The binder covered a surface made of several loops and a stretch of helix on an SMI1/KNR4 family protein from Teredinibacter turnerae. Acidic side chains were plentiful there, interspersed with exposed aliphatic and aromatic groups. All structures and binding outcomes described here were predicted by computation, and none was measured in an experiment.

Target sequence: MDSIKINRLIEAIRASDDGDVFDIPNSKSCTLVSDKEIDDVEAKLNFNLCEDYRQFIRTWGQIENINLSIIGMFYSKGVLEEVFYNSTSRYFAKEYFEGIDVRNRTIIGVVPEDEEWFYVLDHTKTIVSPFDPFAKKYVTQQECSLEDFILESLEFG

Starting binder, a 90-residue miniprotein: MDKEELVRLLREFLESRGFRVEIEERYGKYGWYYAVHVYDPRGLELTVRVRYYKGKFYLGIQYKDADASKSLGRLVLDAVRRAIAEFERR

Computed backbone of the complex, before any changes:
Amino acid sequence: MDSIKINRLIEAIRASDDGDVFDIPNSKSCTLVSDKEIDDVEAKLNFNLCEDYRQFIRTWGQIENINLSIIGMFYSKGVLEEVFYNSTSRYFAKEYFEGIDVRNRTIIGVVPEDEEWFYVLDHTKTIVSPFDPFAKKYVTQQECSLEDFILESLEFG
Amino acid sequence: MDKEELVRLLREFLESRGFRVEIEERYGKYGWYYAVHVYDPRGLELTVRVRYYKGKFYLGIQYKDADASKSLGRLVLDAVRRAIAEFERR
């Protein structure tokens, strides 16, 4: 995953007037996690995160934006926030995921409104698939790599 | 702001390009926004969220048609951006 390209877009957003609706947890009250915290969450998941998502967590923790957040994990004031794990647990338990293949998958993208798509990462393929909770299916024709998902989310913000 | 004029411009710029639209006002974490549901004659479906927050417009896109291309979605988004630019000029 090309962090230089991603950081260029992040810096452009921070230089604009959009700073109050754009947030990455590397402020004075938020710190990034180490590989240890990621290894511990993998043990709870009972599968490994793909390398690109591990890099995402280690590099940015999370990218919160007004229209789409790419969730992750980070420390906030010394408290470990496992945002993607908690979101995955919450939403994969919903009725609209019944019968849906969620093996080796986590939710990594959420919209601030409740009735929109979720964005699900397949950690074996490193592919992000939108999930439509009303149709109860993955929108496979809109699948993309994790890198492209991040770049496109930043571009549309 | 004149929300009715904004809706009229969004509809005009999209319909003049051959899209059928259904526009719905929604409320979320950052206040109100328009969910602009966009259809074309081939059955393409996507939604553009037009959000106004702290004096600025923010756009999000959600593809709903399995056959939609990213380039066609960018064409729709360009039409929405032009409608907003015209709204702000007036």
């Amino acid at each position: 995953m090309d962090s230089i390209k991603i950081n260029r877009l992040i810096e452009a957003i921070r230089a604009s007037d959009d700073g109050d609706v754009f947030d990455i947890p590397n402020s004075k009250s938020c710190t990034l996690v180490s590989d240890k915290e990621i290894d511990d969450v993998e043990a709870k998941l009972n599968f490994n995160l793909c390398e690109d998502y591990r890099q995402f967590i280690r590099t940015w923790g999370q990218i919160e934006n007004i229209n789409l957040s790419i969730i992750g994990m980070f420390y906030s004031k010394g408290v470990l926030e496992e945002v993607f794990y908690n979101s995955t647990s919450r939403y994969f338990a919903k009725e609209y995921f019944e019968g849906i293949d969620v093996r080796n998958r986590t939710i990594i993208g959420v919209v601030p409104e409740d009735e929109e798509w979720f964005y699900v990462l397949d950690h074996t393929k490193t592919i992000v698939s939108p999930f439509d909770p009303f149709a109860k299916k993955y929108v496979t024709q809109q699948e993309c790599s994790l890198e492209d998902f991040i770049l496109e989310s930043l571009e549309f913000g | 702001m004149d929300k009715e004029e904004l809706v009229r411009l969004l509809r005009e710029f999209l319909e003049s390009r051959g899209f059928r639209v259904e526009i719905e006002e929604r409320y979320g974490k950052y206040g109100w926004y328009y969910a602009v549901h966009v259809y074309d004659p081939r059955g393409l479906e996507l939604t553009v969220r037009v959000r106004y927050y702290k004096g600025k417009f923010y756009l999000g896109i959600q593809y709903k048609d399995a056959d939609a291309s990213k380039s066609l979605g960018r064409l729709v988004l360009d039409a929405v951006r032009r409608a907003i630019a015209e709204f702000e000029r007036r």

In the starting model, binder Tyr53 and Tyr58 lay against target Val21 and Ile66, while binder Arg49 and Arg51 paired with target Glu116 and Glu113. The binder's fourth strand ran past target Asn67, Trp117 and Gln142, and its second helix met target Glu152 and Phe156. Each candidate carried one or more binder substitutions and was compared with the running best, initially this starting design.

## Candidate 1: position 80

Changing valine 80 to alanine improved predicted binding. Neither side chain, on the binder's second helix, made steady contact with the target, but binder Arg74 on the same helix began to pack against target Phe156. The smaller residue may have let the helix settle differently, an indirect effect that the contacts could only suggest. This candidate became the running best.

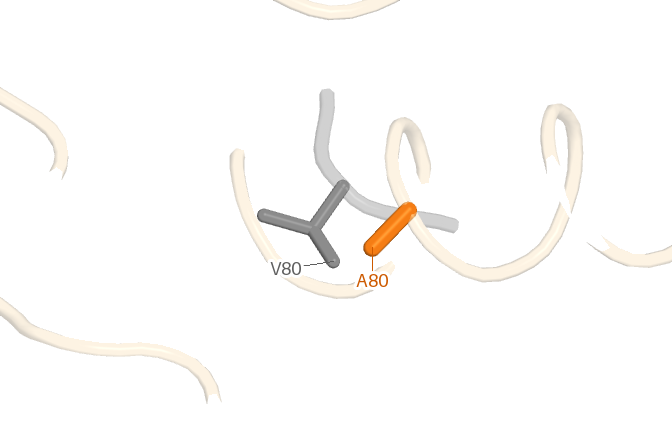
Valine 80 to alanine, with no target residue near enough to draw; in the close-ups, old side chains are gray, new ones orange and target residues blue. In every panel, a dashed line is a polar contact in that particular model; the text counts only contacts that most of the models share.

## Candidate 2: positions 34, 47 and 63

With tyrosine 34 to leucine, threonine 47 to leucine and tyrosine 63 to arginine, the design outperformed the running best in silico by a wide margin. Positions 34 and 47, on the second and third strands, had no steady target contact before or after. On the fourth strand, Tyr63 had packed against target Trp117 and Gln142; Arg63 kept the packing on Gln142 and added a backbone hydrogen bond to it.

Elsewhere, binder Ile61 formed a backbone-to-backbone hydrogen bond with target Phe156, binder Arg81 bonded to the backbone of target Glu155, and binder Arg51 packed on target Asn67. Binder Ala68 lost its hydrogen bond to target Gln142. The gain could not be assigned to any one substitution, and all three were carried forward.

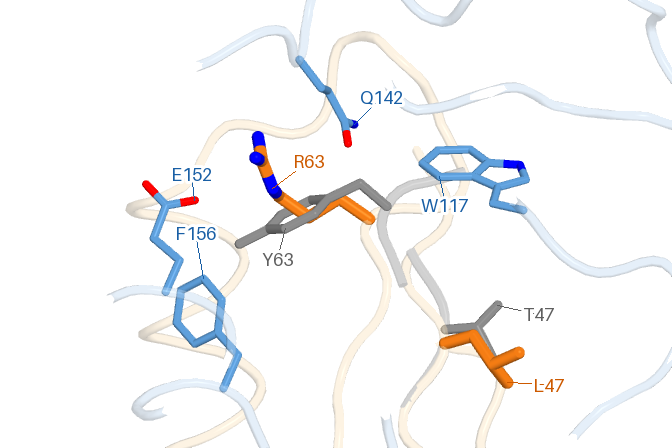
Tyrosine 63 to arginine and threonine 47 to leucine, with target Trp117, Gln142, Glu152 and Phe156.

## Candidate 3: position 77

Predicted binding was essentially unchanged by leucine 77 to isoleucine. Both isomers packed from the second helix onto target Phe156, suggesting that either aliphatic shape could cover the ring. The backbone hydrogen bond between binder Ile61 and that phenylalanine disappeared without evident cost. The running best kept Leu77.

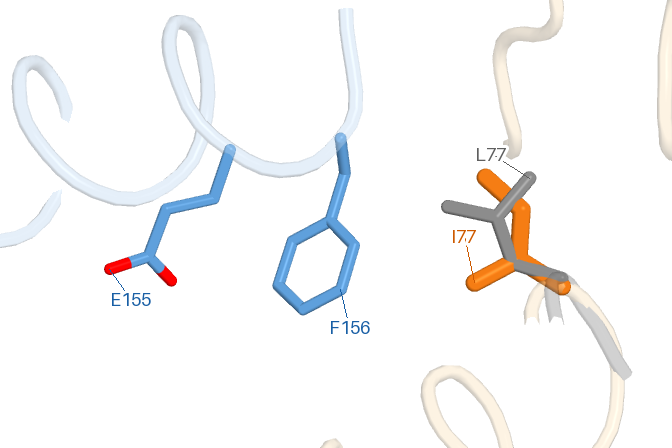
Leucine 77 to isoleucine, with target Glu155 and Phe156.

## Candidate 4: position 60

Substituting glycine 60 to lysine greatly reduced predicted binding. The glycine, on the fourth strand, had only grazed target Asn67, Phe156 and Gly157. Lysine packed on Asn67, but binder Arg51 lost its own packing there, and binder Ile61 lost both its packing and its hydrogen bond with target Phe156. A long side chain probably crowded a place where the strand needed to approach closely. Gly60 was retained.

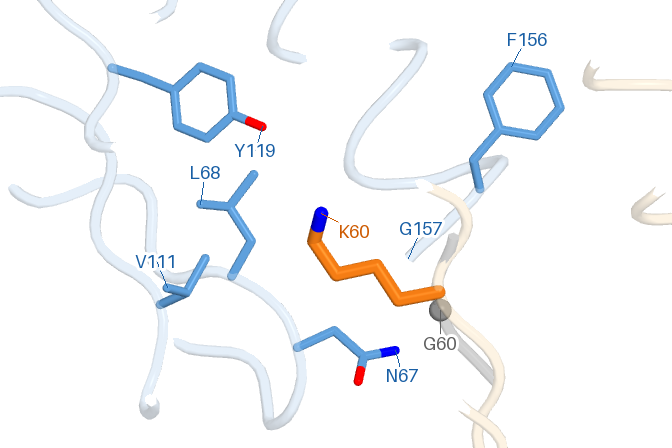
Glycine 60 to lysine, with target Asn67, Leu68, Val111, Tyr119, Phe156 and Gly157.

## Candidate 5: position 63

The candidate with arginine 63 to asparagine underperformed badly in silico. Asparagine preserved the backbone hydrogen bond to target Gln142 but apparently lacked the reach to pack against it. The hydrogen bonds from binder Ile61 and Arg81 to the target's backbone also vanished. A salt bridge from binder Lys29 to target Glu64 and packing of binder Lys64 on target Trp117 did not compensate, and Arg63 stayed.

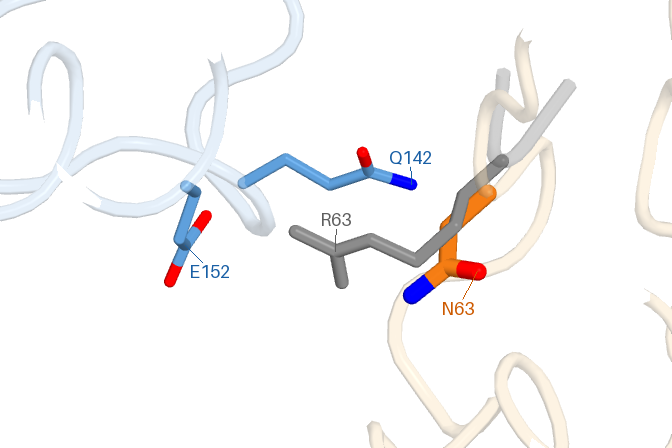
Arginine 63 to asparagine, with target Gln142 and Glu152.

## Candidate 6: position 30

Tyrosine 30 to arginine reduced predicted binding. Both residues packed from a binder loop onto target Ile66, although binder Leu59 lost its backbone hydrogen bond to target Asn67. A flat aromatic ring may have been a better cover for isoleucine than a flexible, charged chain, and the arginine gained no salt bridge despite the acidic surroundings. The substitution was set aside.

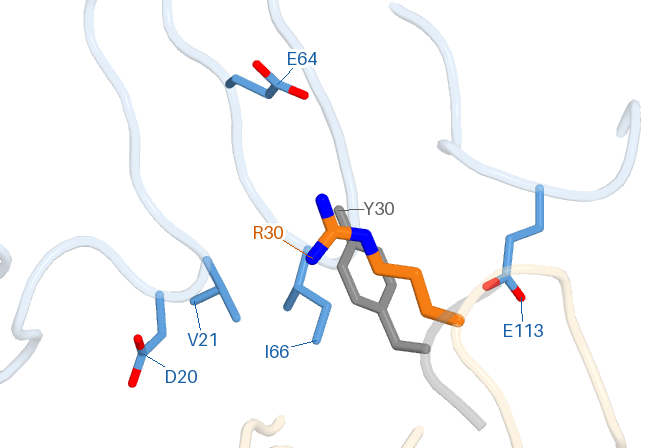
Tyrosine 30 to arginine, with target Asp20, Val21, Glu64, Ile66 and Glu113.

## Candidate 7: position 61

Predicted binding fell with isoleucine 61 to alanine. This fourth-strand residue still packed on target Phe156 and kept the backbone hydrogen bond to it, though a methyl group presumably covered less of the ring. Other contacts shifted: binder Arg49, Lys54 and Leu59 lost interactions with target Glu113, Asp20 and Asn67, respectively. New polar contacts, including a salt bridge from binder Arg26 to target Glu116, did not make up the difference. Ile61 remained.

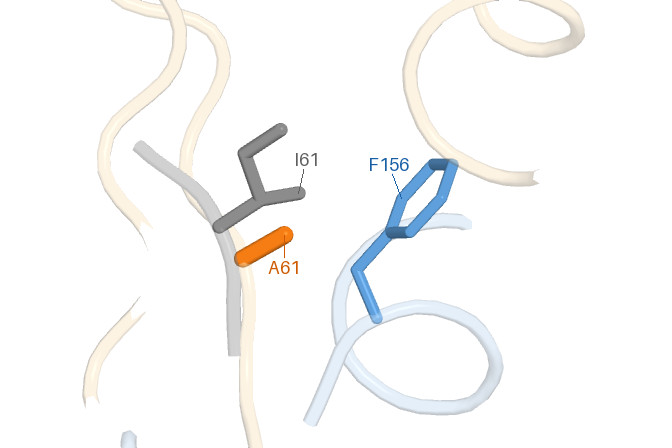
Isoleucine 61 to alanine, with target Phe156.

## Candidate 8: position 56

After the substitution of lysine 56 to serine, the design underperformed the running best in silico. The lysine, on the fourth strand, had only brushed target Ser16, Asp17 and Asp18, and serine made no steady contact. Binder Tyr53 and Tyr58 both left target Val21, and Tyr58 took the place of binder Lys54 against target Asp20. A positive charge near the acidic loop may have helped position this edge of the sheet, even without a firm salt bridge. Lys56 was kept.

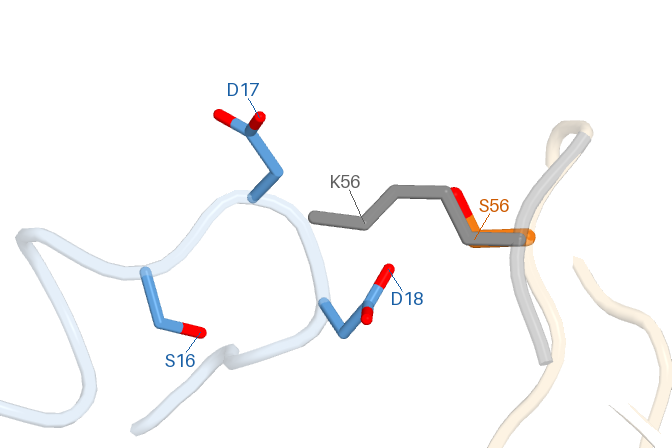
Lysine 56 to serine, with target Ser16, Asp17 and Asp18.

## Candidate 9: position 63

Arginine 63 to histidine sharply reduced predicted binding. Like asparagine, histidine kept the backbone hydrogen bond to target Gln142 and lost the packing, this time with no other contact changes. The two results suggested that the backbone bond was insufficient and that arginine's length, perhaps with its charge, mattered. The running best retained Arg63.

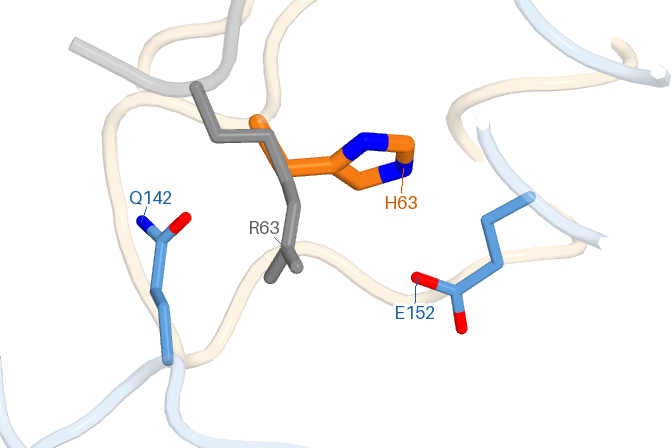
Arginine 63 to histidine, with target Gln142 and Glu152.

## Candidate 10: positions 49, 59 and 77

Combining arginine 49 to glycine, leucine 59 to threonine and leucine 77 to tryptophan left predicted binding much reduced. On the third strand, glycine gave up the salt bridges to target Glu113 and Glu116. On the fourth, Thr59 lacked the backbone hydrogen bond to target Asn67. Trp77 still packed on target Phe156, but binder Ile61 and Arg81 lost their bonds to the target's backbone. Removing charge pairs, loosening the strand or adding bulk could each have contributed, and none of the substitutions was kept.

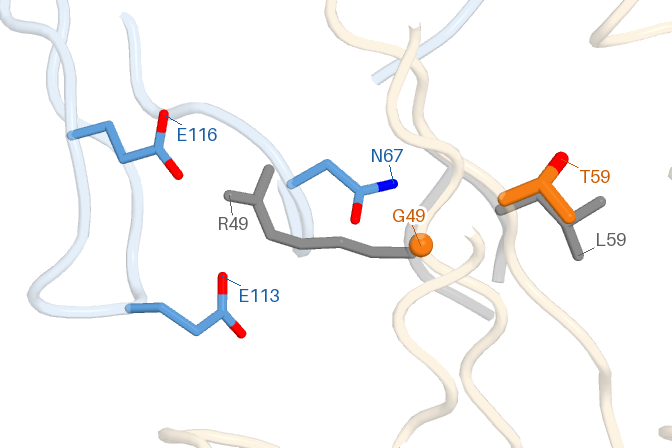
Leucine 59 to threonine and arginine 49 to glycine, with target Asn67, Glu113 and Glu116.

## Candidate 11: position 53

Tyrosine 53 to phenylalanine left predicted binding about the same. Without its hydroxyl, this third-strand ring still packed on target Val21, though no longer on target Ile66. The hydroxyl therefore seemed dispensable, perhaps because the ring supplied most of the useful contact. Tyr53 stayed in the running best.

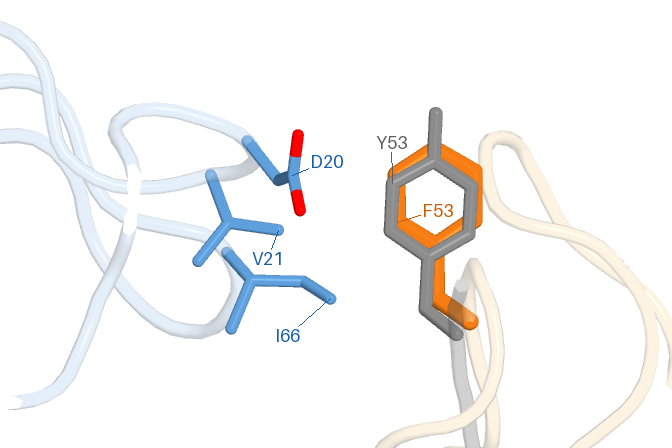
Tyrosine 53 to phenylalanine, with target Asp20, Val21 and Ile66.

## Candidate 12: positions 49, 62 and 70

A design bearing arginine 49 to lysine, glutamine 62 to threonine and lysine 70 to glutamate severely underperformed in silico. The complex could not be modelled reliably, so the new contacts were unknown. Previously, binder Arg49 had bridged target Glu113 and Glu116, binder Gln62 had rested on target Trp117, and binder Lys70 had lain against target Glu152. Placing a glutamate beside a glutamate plausibly caused repulsion, but the other substitutions could not be excluded. All three were discarded.

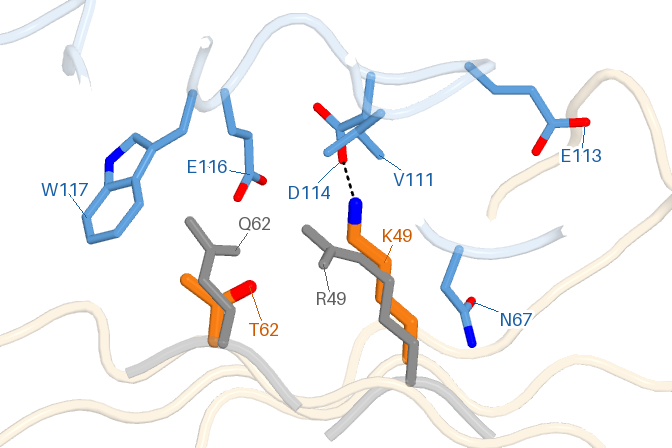
Arginine 49 to lysine and glutamine 62 to threonine, with target Asn67, Val111, Glu113, Asp114, Glu116 and Trp117.

## Candidate 13: positions 58, 61 and 74

Together, tyrosine 58 to leucine, isoleucine 61 to phenylalanine and arginine 74 to alanine brought a large reduction in predicted binding. Leu58 preserved the fourth strand's packing on target Val21 and Ile66. Phe61, however, lost steady contact with the target, and Ala74 gave up both a salt bridge to target Glu155 and packing on target Phe156. Phe156 was thus deprived of partners from strand and helix alike, a likely though unisolated cause. The running best stood.

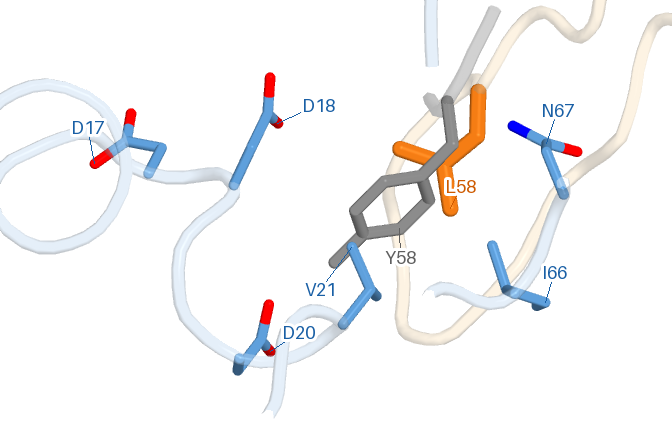
Tyrosine 58 to leucine, with target Asp17, Asp18, Asp20, Val21, Ile66 and Asn67.

## Candidate 14: positions 51, 64 and 66

Predicted binding dropped steeply with arginine 51 to asparagine, lysine 64 to histidine and alanine 66 to leucine. No dependable arrangement of the two proteins emerged. From the third strand, binder Arg51 had packed on target Ile66 and Asn67, hydrogen-bonded to Asn67 and paired with target Glu113. In a binder loop, Lys64 had paired with target Glu116 and Ala66 had touched target Gln141. Lost positive charge or added bulk might have been responsible, and the set was dropped.

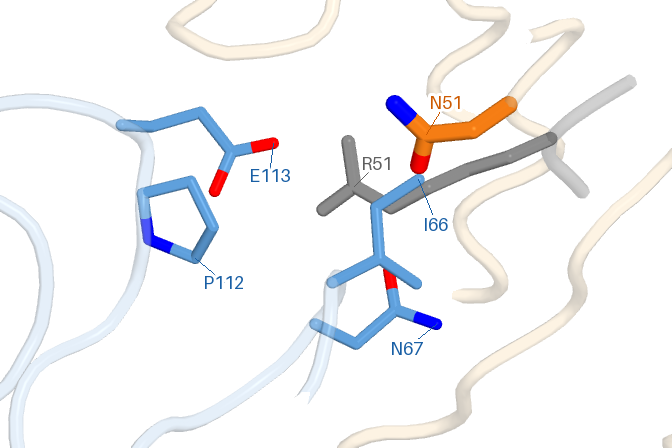
Arginine 51 to asparagine, with target Ile66, Asn67, Pro112 and Glu113.

## Candidate 15: position 68

Alanine 68 to glutamine strongly reduced predicted binding. Both loop residues made only glancing contact with target Gln142, so the local contacts explained little. Binder Arg63 stopped packing on Gln142, however, and binder Lys54 and Arg81 lost contacts, while binder Lys64 and Lys70 gained packing on target Trp117 and Phe156. The larger side chain may have displaced the loop. Ala68 was retained.

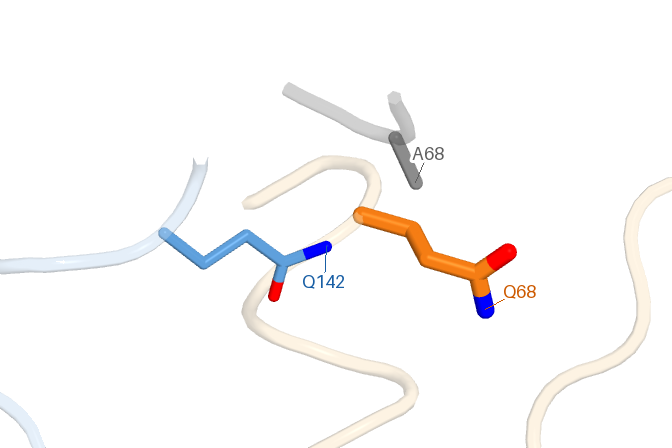
Alanine 68 to glutamine, with target Gln142.

## Candidate 16: position 73

With glycine 73 to alanine, the design outperformed the running best in silico. Glycine had made no steady target contact, whereas the new methyl group packed on target Phe156, as binder Lys70 now also did. Alanine probably filled a small gap beside the ring, and its greater helix propensity may have steadied the second helix. The improvement came despite the loss of hydrogen bonds from binder Leu59 to target Asn67 and from binder Arg81 to target Glu155. The substitution was kept.

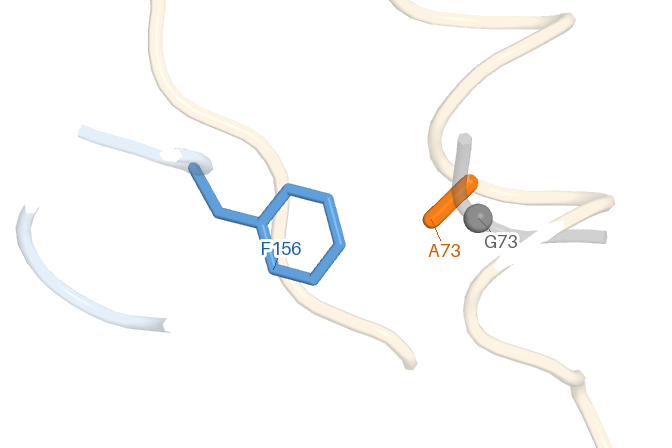
Glycine 73 to alanine, with target Phe156.

## What the target favored

Candidate 16 was the best overall, with a confidently modelled interface and predicted binding greatly improved over the start. It carried Leu34, Leu47, Arg63, Ala73 and Ala80.

Final binder sequence: MDKEELVRLLREFLESRGFRVEIEERYGKYGWYLAVHVYDPRGLELLVRVRYYKGKFYLGIQRKDADASKSLARLVLDAARRAIAEFERR

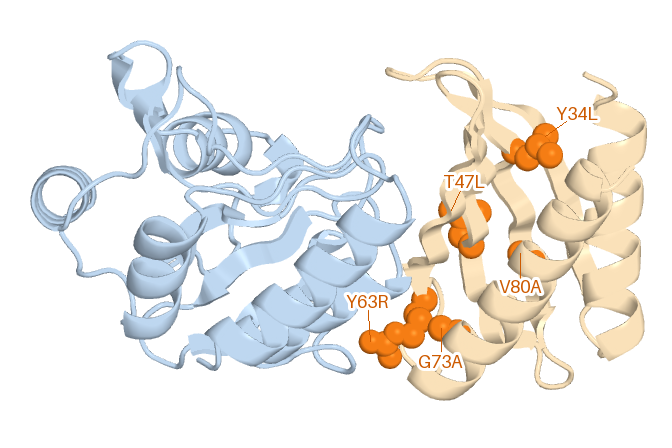
The final complex, with the target pale blue, the binder pale orange and side chains that differ from the start as orange spheres.

The predictions favored close nonpolar packing around target Phe156: isoleucine at binder position 61, alanine at 73, and leucine or isoleucine at 77, flanked by the long chains of Lys70 and Arg74. Target Val21 and Ile66 were well served by aromatic rings at binder positions 30, 53 and 58, although 58 was never varied alone. Target Gln142 favored arginine at binder position 63 over asparagine or histidine.

Positive side chains suited the acidic parts of the surface. Binder Arg49, Arg51 and Lys64 met target Glu113 and Glu116, while binder Lys70 and Arg74 met target Glu152 and Glu155, though these residues were changed only in groups. Binder Lys56 was individually favored over serine beside target Asp17.

The predictions argued against long side chains in place of binder Gly60 or Ala68, against arginine at position 30, and against trimming Ile61, Arg63 or Lys56. They favored keeping the existing charge pairs and adding only a little bulk where there was room, as beside target Phe156.